Mutating a minibinder against the thioesterase FadM

The starting design was an 84-residue minibinder that laid one of its strands alongside a strand of its target, the long-chain acyl-CoA thioesterase FadM from Bacillales. All structures and binding changes described here were computed, not observed in an experiment.

Target sequence: MNHITELQTRYCESDALGHINSVSYFIYLEQARVNFILDSKIISNIKDWPFVLASIRCDLKRQIYINDFLLIKSFISEINQSSFKLEHEIYNKDSHELLAVGSVVIVHFNFDEQKSVVLSSDMRKKLKEFKK

Starting binder: GIERRFDKDGNLQVYYDYEDPNQYARAVFLKNLGGFENALIVQVFRKKDDGSESASMVAYAVSPDTDLEAEFEKRAKELIKEFQ

Backbone model:
Amino acid sequence: MNHITELQTRYCESDALGHINSVSYFIYLEQARVNFILDSKIISNIKDWPFVLASIRCDLKRQIYINDFLLIKSFISEINQSSFKLEHEIYNKDSHELLAVGSVVIVHFNFDEQKSVVLSSDMRKKLKEFKK
Amino acid sequence: GIERRFDKDGNLQVYYDYEDPNQYARAVFLKNLGGFENALIVQVFRKKDDGSESASMVAYAVSPDTDLEAEFEKRAKELIKEFQ
Repeated sequence: MNHITELQTRYCESDALGHINSVSYFIYLEQARVNFILDSKIISNIKDWPFVLASIRCDLKRQIYINDFLLIKSFISEINQSSFKLEHEIYNKDSHELLAVGSVVIVHFNFDEQKSVVLSSDMRKKLKEFKK
Repeated sequence: GIERRFDKDGNLQVYYDYEDPNQYARAVFLKNLGGFENALIVQVFRKKDDGSESASMVAYAVSPDTDLEAEFEKRAKELIKEFQ
């Protein structure tokens, strides 16, 4: 199943040369990640967010500019016992060029116990629908 | 070595020049970035054979008591090895 987030870059996200700054790439990835998790229905309520991240990687392929329209494809590459790996591909909507790729390992986590938690069978089933 | 600079908005940027003339790294520390309370963003740039430049960036979760220069050096070395 394909998951897509669409967004437009904003002037405040650019440097003096009109290039999107590095912080903004992680903002775009955050939006795609949140949209994916909500749309995949692995959680019922955003206020009960049971996930932690250790790091997020982004590899730049081509420059992103102000007023670009972006399509961000999201899919699962790995499903482990207590975590899954989410991949993002950022495209220019108009030219169809690949601009960046991102990846993140998302850990199912109990904040009271400060421990990882096994992904439920229901979560695994829903994540598998987006696995490539 | 490590060099300190400030961007146009006054944010501290820390640069690490690895001994490869075709690669360099830099970092910025930010609060409240994309699901992190405290993030260290490490960027590694590499000049390609055709003269163009590629970049890999990672945002790491860090604590308020993290030695940011030591963490940057560690992470930059890790990312530079991944490009090889």

The binder's Ala55, Met57, Ala59 and Ala61 made backbone hydrogen bonds with the target's Leu60, Cys58, Ile56 and Ala54, respectively. Beside this pairing, the binder's Leu30, Leu33 and Ile41 covered a hydrophobic patch formed by Val23 and Phe26 on a target helix, and its Glu82 made a salt bridge with the target's Arg57. Each mutant was built on the best design so far, called the parent sequence.

Introduced into the parent sequence, Ile41Leu/Ala59Tyr produced a loss in predicted binding. The binder's Ile41 had rested on the target's Val23 and Phe26, and its Ala59 had also touched Phe26. The mutant could not be placed reliably on FadM. A tyrosine may have crowded this shared patch, though neither mutation was tested alone.

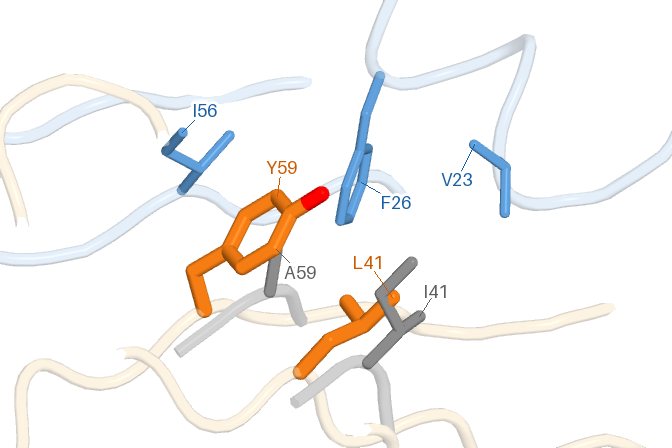
Ile41Leu and Ala59Tyr, with old side chains in gray, new ones in orange, and the target's Val23, Phe26 and Ile56 in blue. Dashes in these pictures mark polar contacts in a single prediction; a bond that most other predictions lack is treated as absent in the text.

When Ser56Asp/Ala61Pro was made, predicted binding went down, and no dependable complex emerged. The binder's Ser56 had hydrogen-bonded to the target's Arg57 and Asp59, so an aspartate risked placing one acid beside another. Proline lacks an amide hydrogen and may have disturbed the pairing of binder position 61 with the target's Ala54.

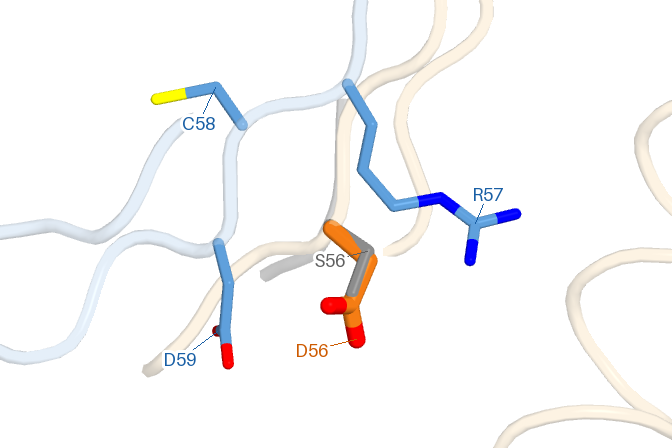
Ser56Asp beside the target's Arg57, Cys58 and Asp59.

Following Ser56Glu/Val58Ser, the binder was predicted to bind far more weakly, and its position became uncertain. Again an acid replaced the serine next to the target's Asp59, while the binder lost the valine that had lain against the target's Arg57. Charge repulsion and the removal of a good strand-forming residue could both have contributed.

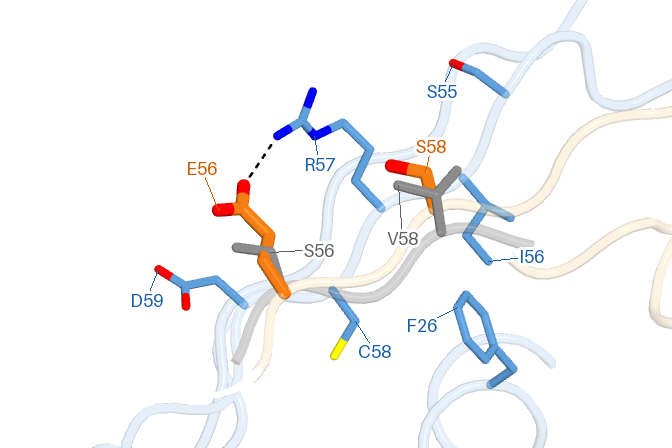
Ser56Glu and Val58Ser with the target's Phe26 and its strand from Ser55 to Asp59.

Leu33Ser/Tyr60Phe made the design a worse binder in the prediction, with no clear docking arrangement. The binder's Leu33 had covered the target's Phe26, a job for which a small polar serine is poorly suited. Its Tyr60 had leaned on the target's Ser55, and phenylalanine kept the ring but dropped the hydroxyl.

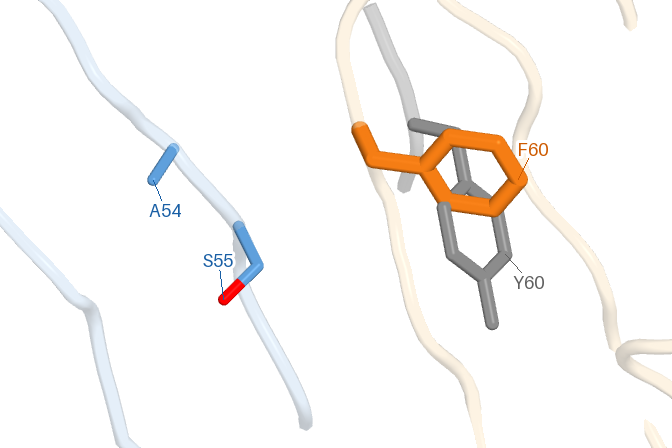
Tyr60Phe next to the target's Ala54 and Ser55.

For Ala55Phe/Met57His, the computed consequence was a large loss of binding. The binder's Met57 had nestled among the target's Ser22, Tyr25, Phe26, Cys58 and Leu60, with its Ala55 also touching Leu60. No trustworthy pose remained, but a rigid, polar histidine was probably a poor substitute for flexible methionine in that largely hydrophobic pocket.

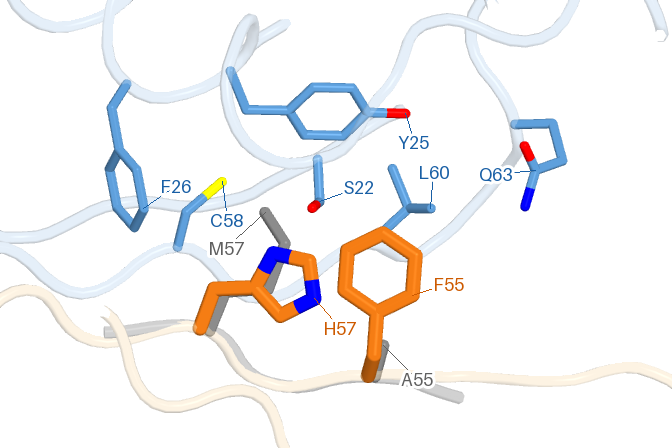
Ala55Phe and Met57His among the target's Ser22, Tyr25, Phe26, Cys58 and Leu60.

In the parent sequence, Leu33Asp/Gly34Ala produced a steep drop in predicted binding and left the pose unresolved. The binder's Leu33 had touched the target's Phe26, and the backbone of its Gly34 had hydrogen-bonded to the target's Arg33. Burying a charge against an aromatic patch is usually costly, although this pair alone could not apportion the blame.

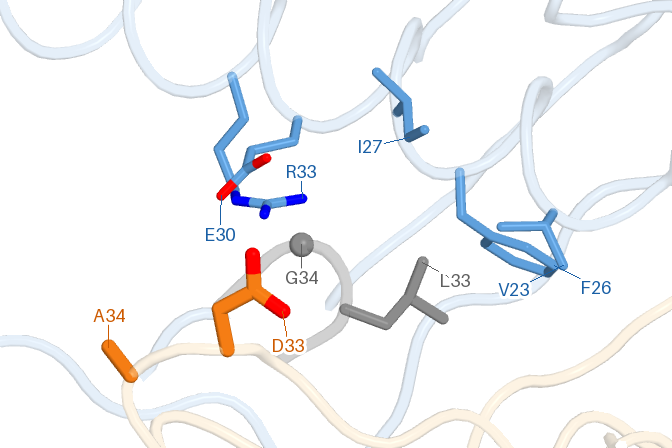
Leu33Asp and Gly34Ala laid onto the parent's pose, near the target's Val23, Phe26, Ile27, Glu30 and Arg33.

With Met57Tyr/Ala61Leu in place, predicted binding went down sharply. Both mutations added bulk to the pairing strand, one in the pocket by the target's Tyr25 and Phe26, the other opposite its Ala54. The tyrosine may not have fitted where methionine had, but there was no reliable structure to confirm it.

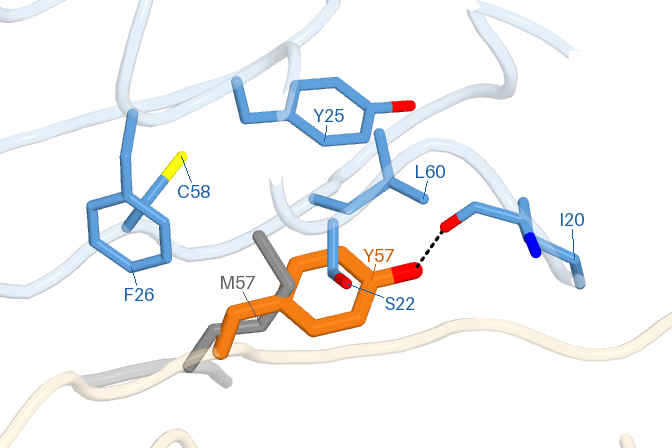
Met57Tyr with the target's Ser22, Tyr25, Phe26, Cys58 and Leu60.

Following Ala55Glu/Ala59Leu, the binder was predicted to bind more strongly. Both positions kept their backbone hydrogen bonds and their packing partners, the target's Leu60 for Glu55 and its Phe26 for Leu59. The binder's Leu33 traded the target's Phe26 for Ile27, and its Phe36 lost touch with the target's Ser55. Leucine plausibly filled the space by Phe26 better than alanine, though the gain belonged to the pair. This mutant became the parent sequence.

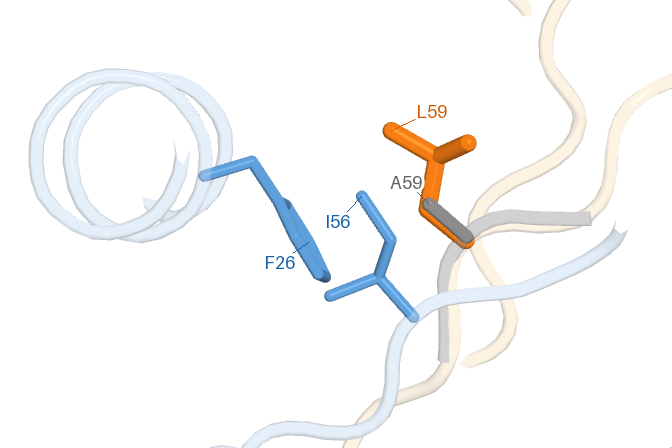
Ala59Leu beside the target's Phe26 and Ile56.

Leu33Glu/Tyr60Gln made the modelled binding much worse, and the binder found no convincing position. Its Leu33 had been lying on the target's Val23 and Ile27, which offer nothing to offset a glutamate's charge. Glutamine also removed the aromatic ring that had rested against the target's Ser55.

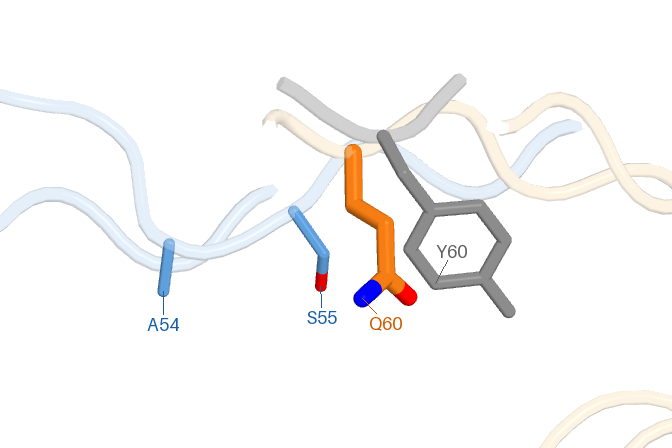
Tyr60Gln near the target's Ala54 and Ser55.

The predicted consequence of Leu30Phe/Leu33Phe was a gain in binding. The binder's Phe30 kept the leucine's contact with the target's Val23, while its Phe33 kept Val23 and Ile27 and reached Phe26 as well. Larger nonpolar side chains seemed to cover this helix more fully. Both mutations were carried forward.

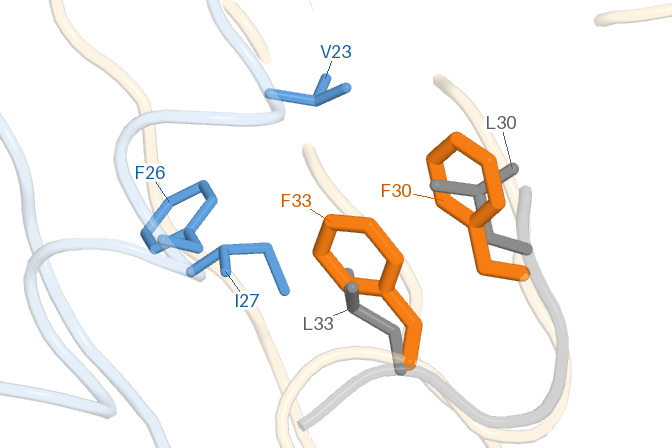
Leu30Phe and Leu33Phe with the target's Val23, Phe26 and Ile27.

Introduced into this new parent sequence, Ile41Trp/Ala61Trp produced a large loss in predicted binding. The binder's Ile41 had sat against the target's Val23 and Phe26, and its Ala61 had both touched and hydrogen-bonded to the target's Ala54. The mutant had no well-defined pose, perhaps because tryptophan was too large for one or both sites.

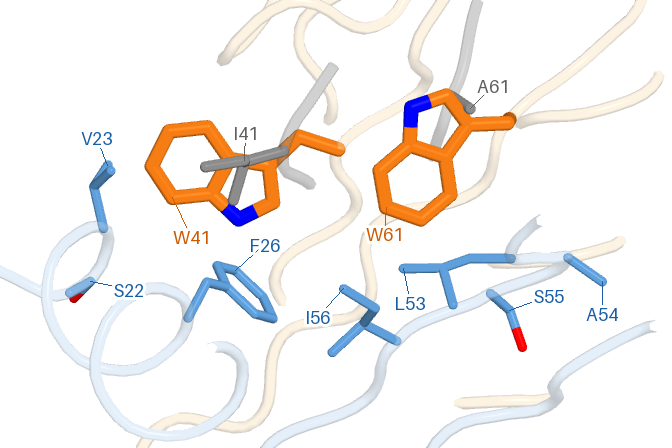
Ile41Trp and Ala61Trp with the target's Val23, Phe26, Leu53 and Ala54.

When Gly34Ala was made alone, predicted binding went up. In the parent sequence, the glycine only grazed the target's Ile27, Glu30 and Arg33, whereas alanine settled against its Phe26. The added methyl group probably extended the hydrophobic cover, and it may have steadied the loop. This suggested that aspartate had been the trouble in Leu33Asp/Gly34Ala, although the surrounding sequence had since changed. Ala34 joined the parent sequence.

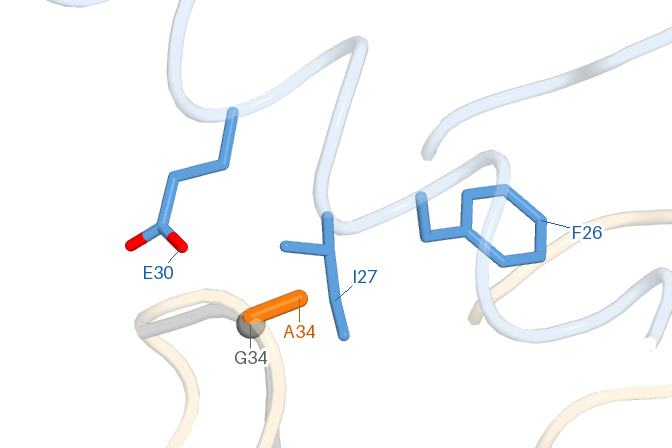
Gly34Ala near the target's Phe26, Ile27 and Glu30.

After Val58Phe/Leu59Trp, the binder was expected to bind far more weakly. Its Phe58 still met the target's Arg57, and Trp59 reached beyond the target's Phe26 to Leu53, Ser55 and Ile56. However, the binder's Phe33, Ala34 and Gly35 lost their respective contacts with the target's Ile27, Phe26 and Glu30. Extra bulk on the strand appeared to pry the loop away from the helix.

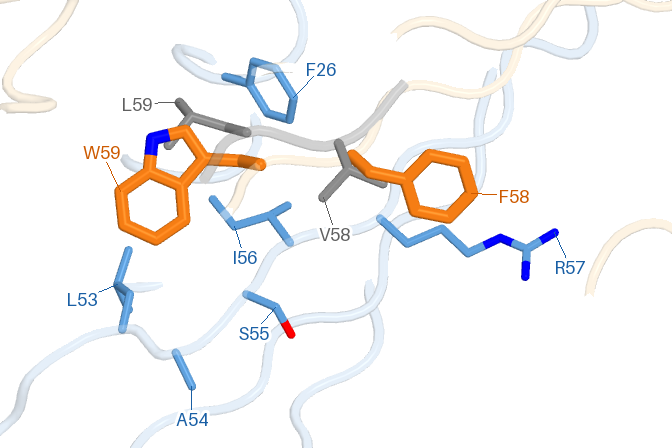
Val58Phe and Leu59Trp with the target's Phe26 and its residues Leu53 to Arg57.

Phe33Asp/Ser56Ala made the design bind much worse in the calculation, without a credible pose. It put a charge where the binder's Phe33 had covered the target's Val23 and Ile27, and removed the hydroxyl from a serine that had hydrogen-bonded to the target's Asp59. Either could have mattered.

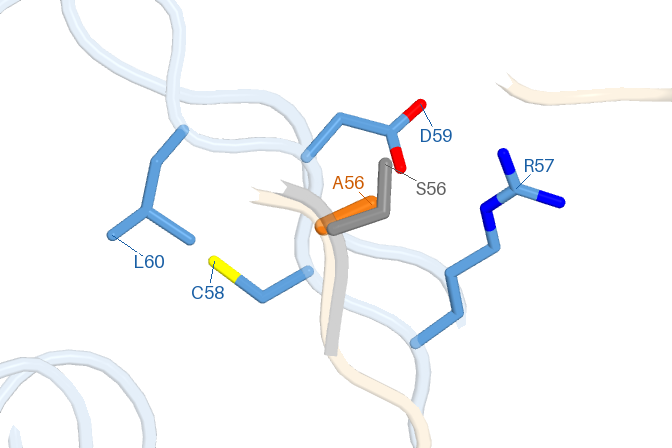
Ser56Ala opposite the target's strand from Arg57 to Leu60.

For Met57Ala/Ala61Phe, the result was a large predicted loss. The binder's Ala57 kept its backbone bond to the target's Cys58 but packed only against Phe26, leaving the pocket mostly empty. Its Phe61 touched the target's Leu53, Ala54 and Ile56 but gave up the backbone bond to Ala54. The binder's loop also lost contacts with the target's Phe26, Glu30 and Leu53. New packing at the strand's end apparently could not repay these losses.

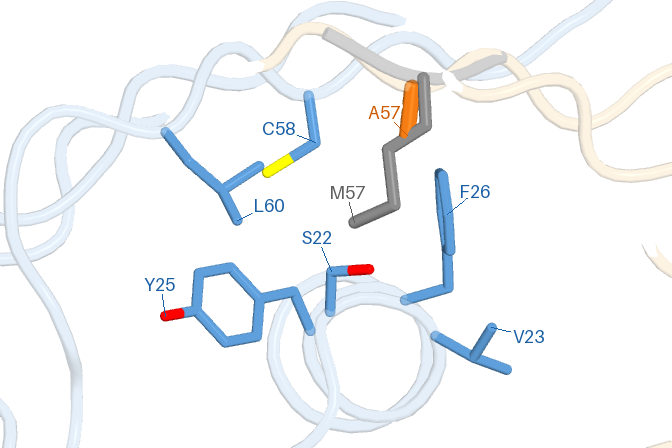
Met57Ala among the target's Ser22, Val23, Tyr25, Phe26, Cys58 and Leu60.

Placed in the parent sequence, Asp7Leu/Phe33Asp produced a severe loss in computed binding. Binder position 7 had no lasting contact with FadM before or after. Asp33 let go of the target's Val23 and Ile27, and the binder's Phe30, Ala34 and Gly35 lost their holds on the helix too. As in the other mutants with an acid here, the charge seemed unwelcome on the hydrophobic patch.

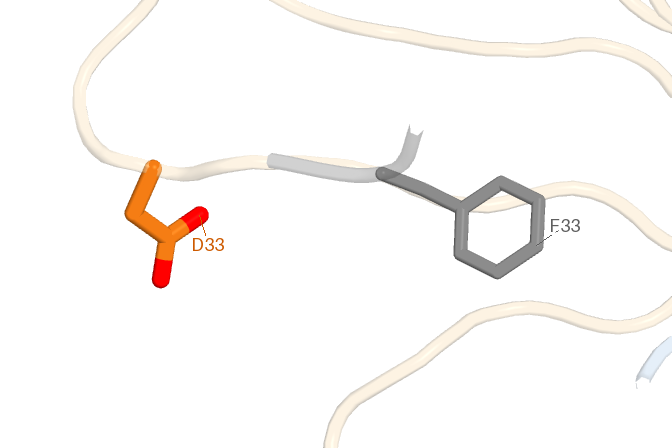
Phe33Asp, with the old binder laid onto the new pose and no target residue near enough to be drawn.

When Leu59Ser/Glu82Asn was made, predicted binding went down. The binder's Ser59 still touched the target's Phe26 and paired with its Ile56, but Asn82 could not keep the salt bridge to the target's Arg57. The binder's Ala34 gained a backbone hydrogen bond to the target's Arg33, and its Phe36 regained the target's Ser55. These gains presumably fell short of replacing the charge pair and the leucine's nonpolar surface.

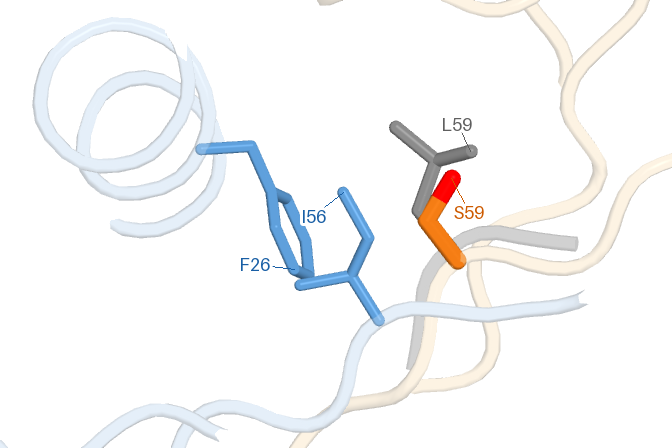
Leu59Ser beside the target's Phe26 and Ile56.

Following Val58Phe/Leu59Tyr, modelled binding was far weaker. The binder's Phe58 stayed on the target's Arg57, and Tyr59 packed against the target's Ile56 as well as Phe26. Meanwhile the binder's Ala34, Gly35 and Ile41 parted from the target's Phe26, Glu30 and Val23, respectively. A large ring at position 59 again seemed to displace its neighbours, though Val58Phe accompanied both this tyrosine and the earlier tryptophan.

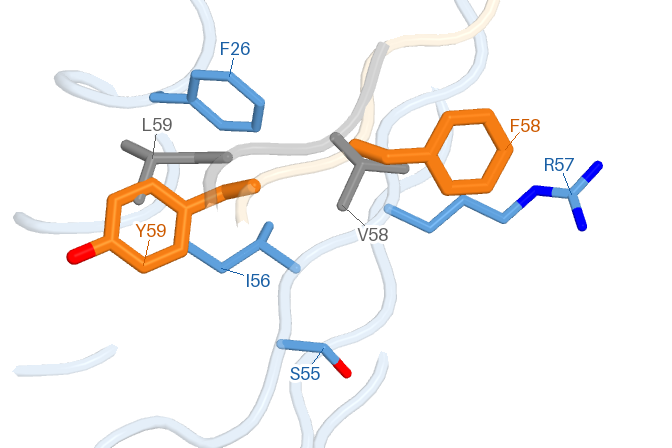
Val58Phe and Leu59Tyr with the target's Phe26, Ser55, Ile56 and Arg57.

Gly35Leu/Glu55Ala made predicted binding much worse and left the binder's placement in doubt. Its Gly35 had made a backbone hydrogen bond to the target's Glu30, and its Glu55 had by then acquired a hydrogen bond to the target's Ser22. Since the starting design had docked with alanine at position 55, the loop's loss of a small, flexible glycine was the likelier cause, though it was not isolated.

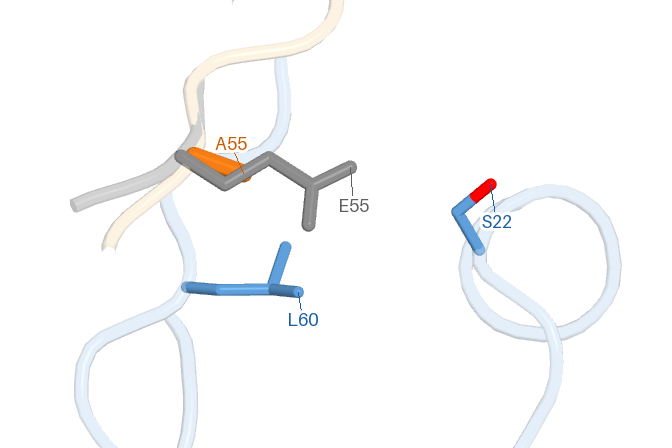
Glu55Ala near the target's Ser22 and Leu60.

The best design overall carried Leu30Phe/Leu33Phe/Gly34Ala/Ala55Glu/Ala59Leu. It was predicted to bind far better than the starting design, and its interface was modelled with confidence.

Final binder: GIERRFDKDGNLQVYYDYEDPNQYARAVFFKNFAGFENALIVQVFRKKDDGSESESMVLYAVSPDTDLEAEFEKRAKELIKEFQ

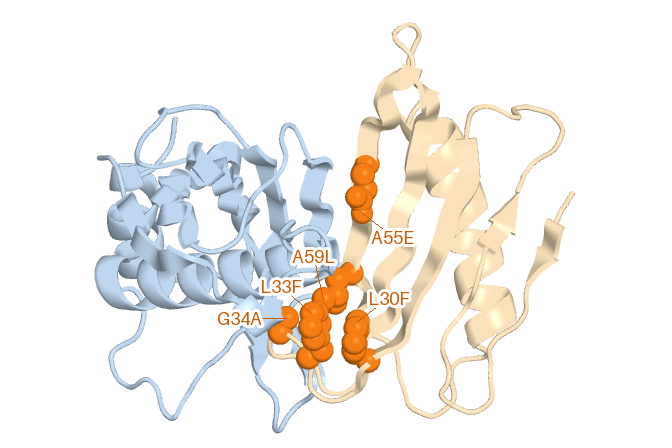
The final complex, with the target in pale blue, the binder in pale orange and the side chains that differ from the start as orange spheres.

The predictions favored a binder whose residues 55 to 61 paired with the target's backbone from Leu60 to Ala54. Along that binder strand, they favored flexible, nonpolar Met57 in the pocket and medium-sized Leu59 against the target's Phe26. Over the target's Val23, Phe26 and Ile27, they favored a hydrophobic cover made of the binder's aromatic Phe30 and Phe33, small Ala34 and aliphatic Ile41. Polar contacts bordered this core: the binder's Gln43 and Glu55 with the target's Ser22, its Gly35 backbone with Glu30, its Ser56 with Asp59, and its Glu82 with Arg57.

The predictions disfavored binders with acidic or small polar residues at position 33, acids at 56, replacements for Gly35 or Met57, large rings at 59, and bulk or proline at 61. Only Gly34Ala was tested alone, so the other preferences were inferred from pairs. Several bulky side chains gained contacts of their own in mutants that lost their grip on the helix, which suggested that added size paid only where the rest of the interface could stay seated.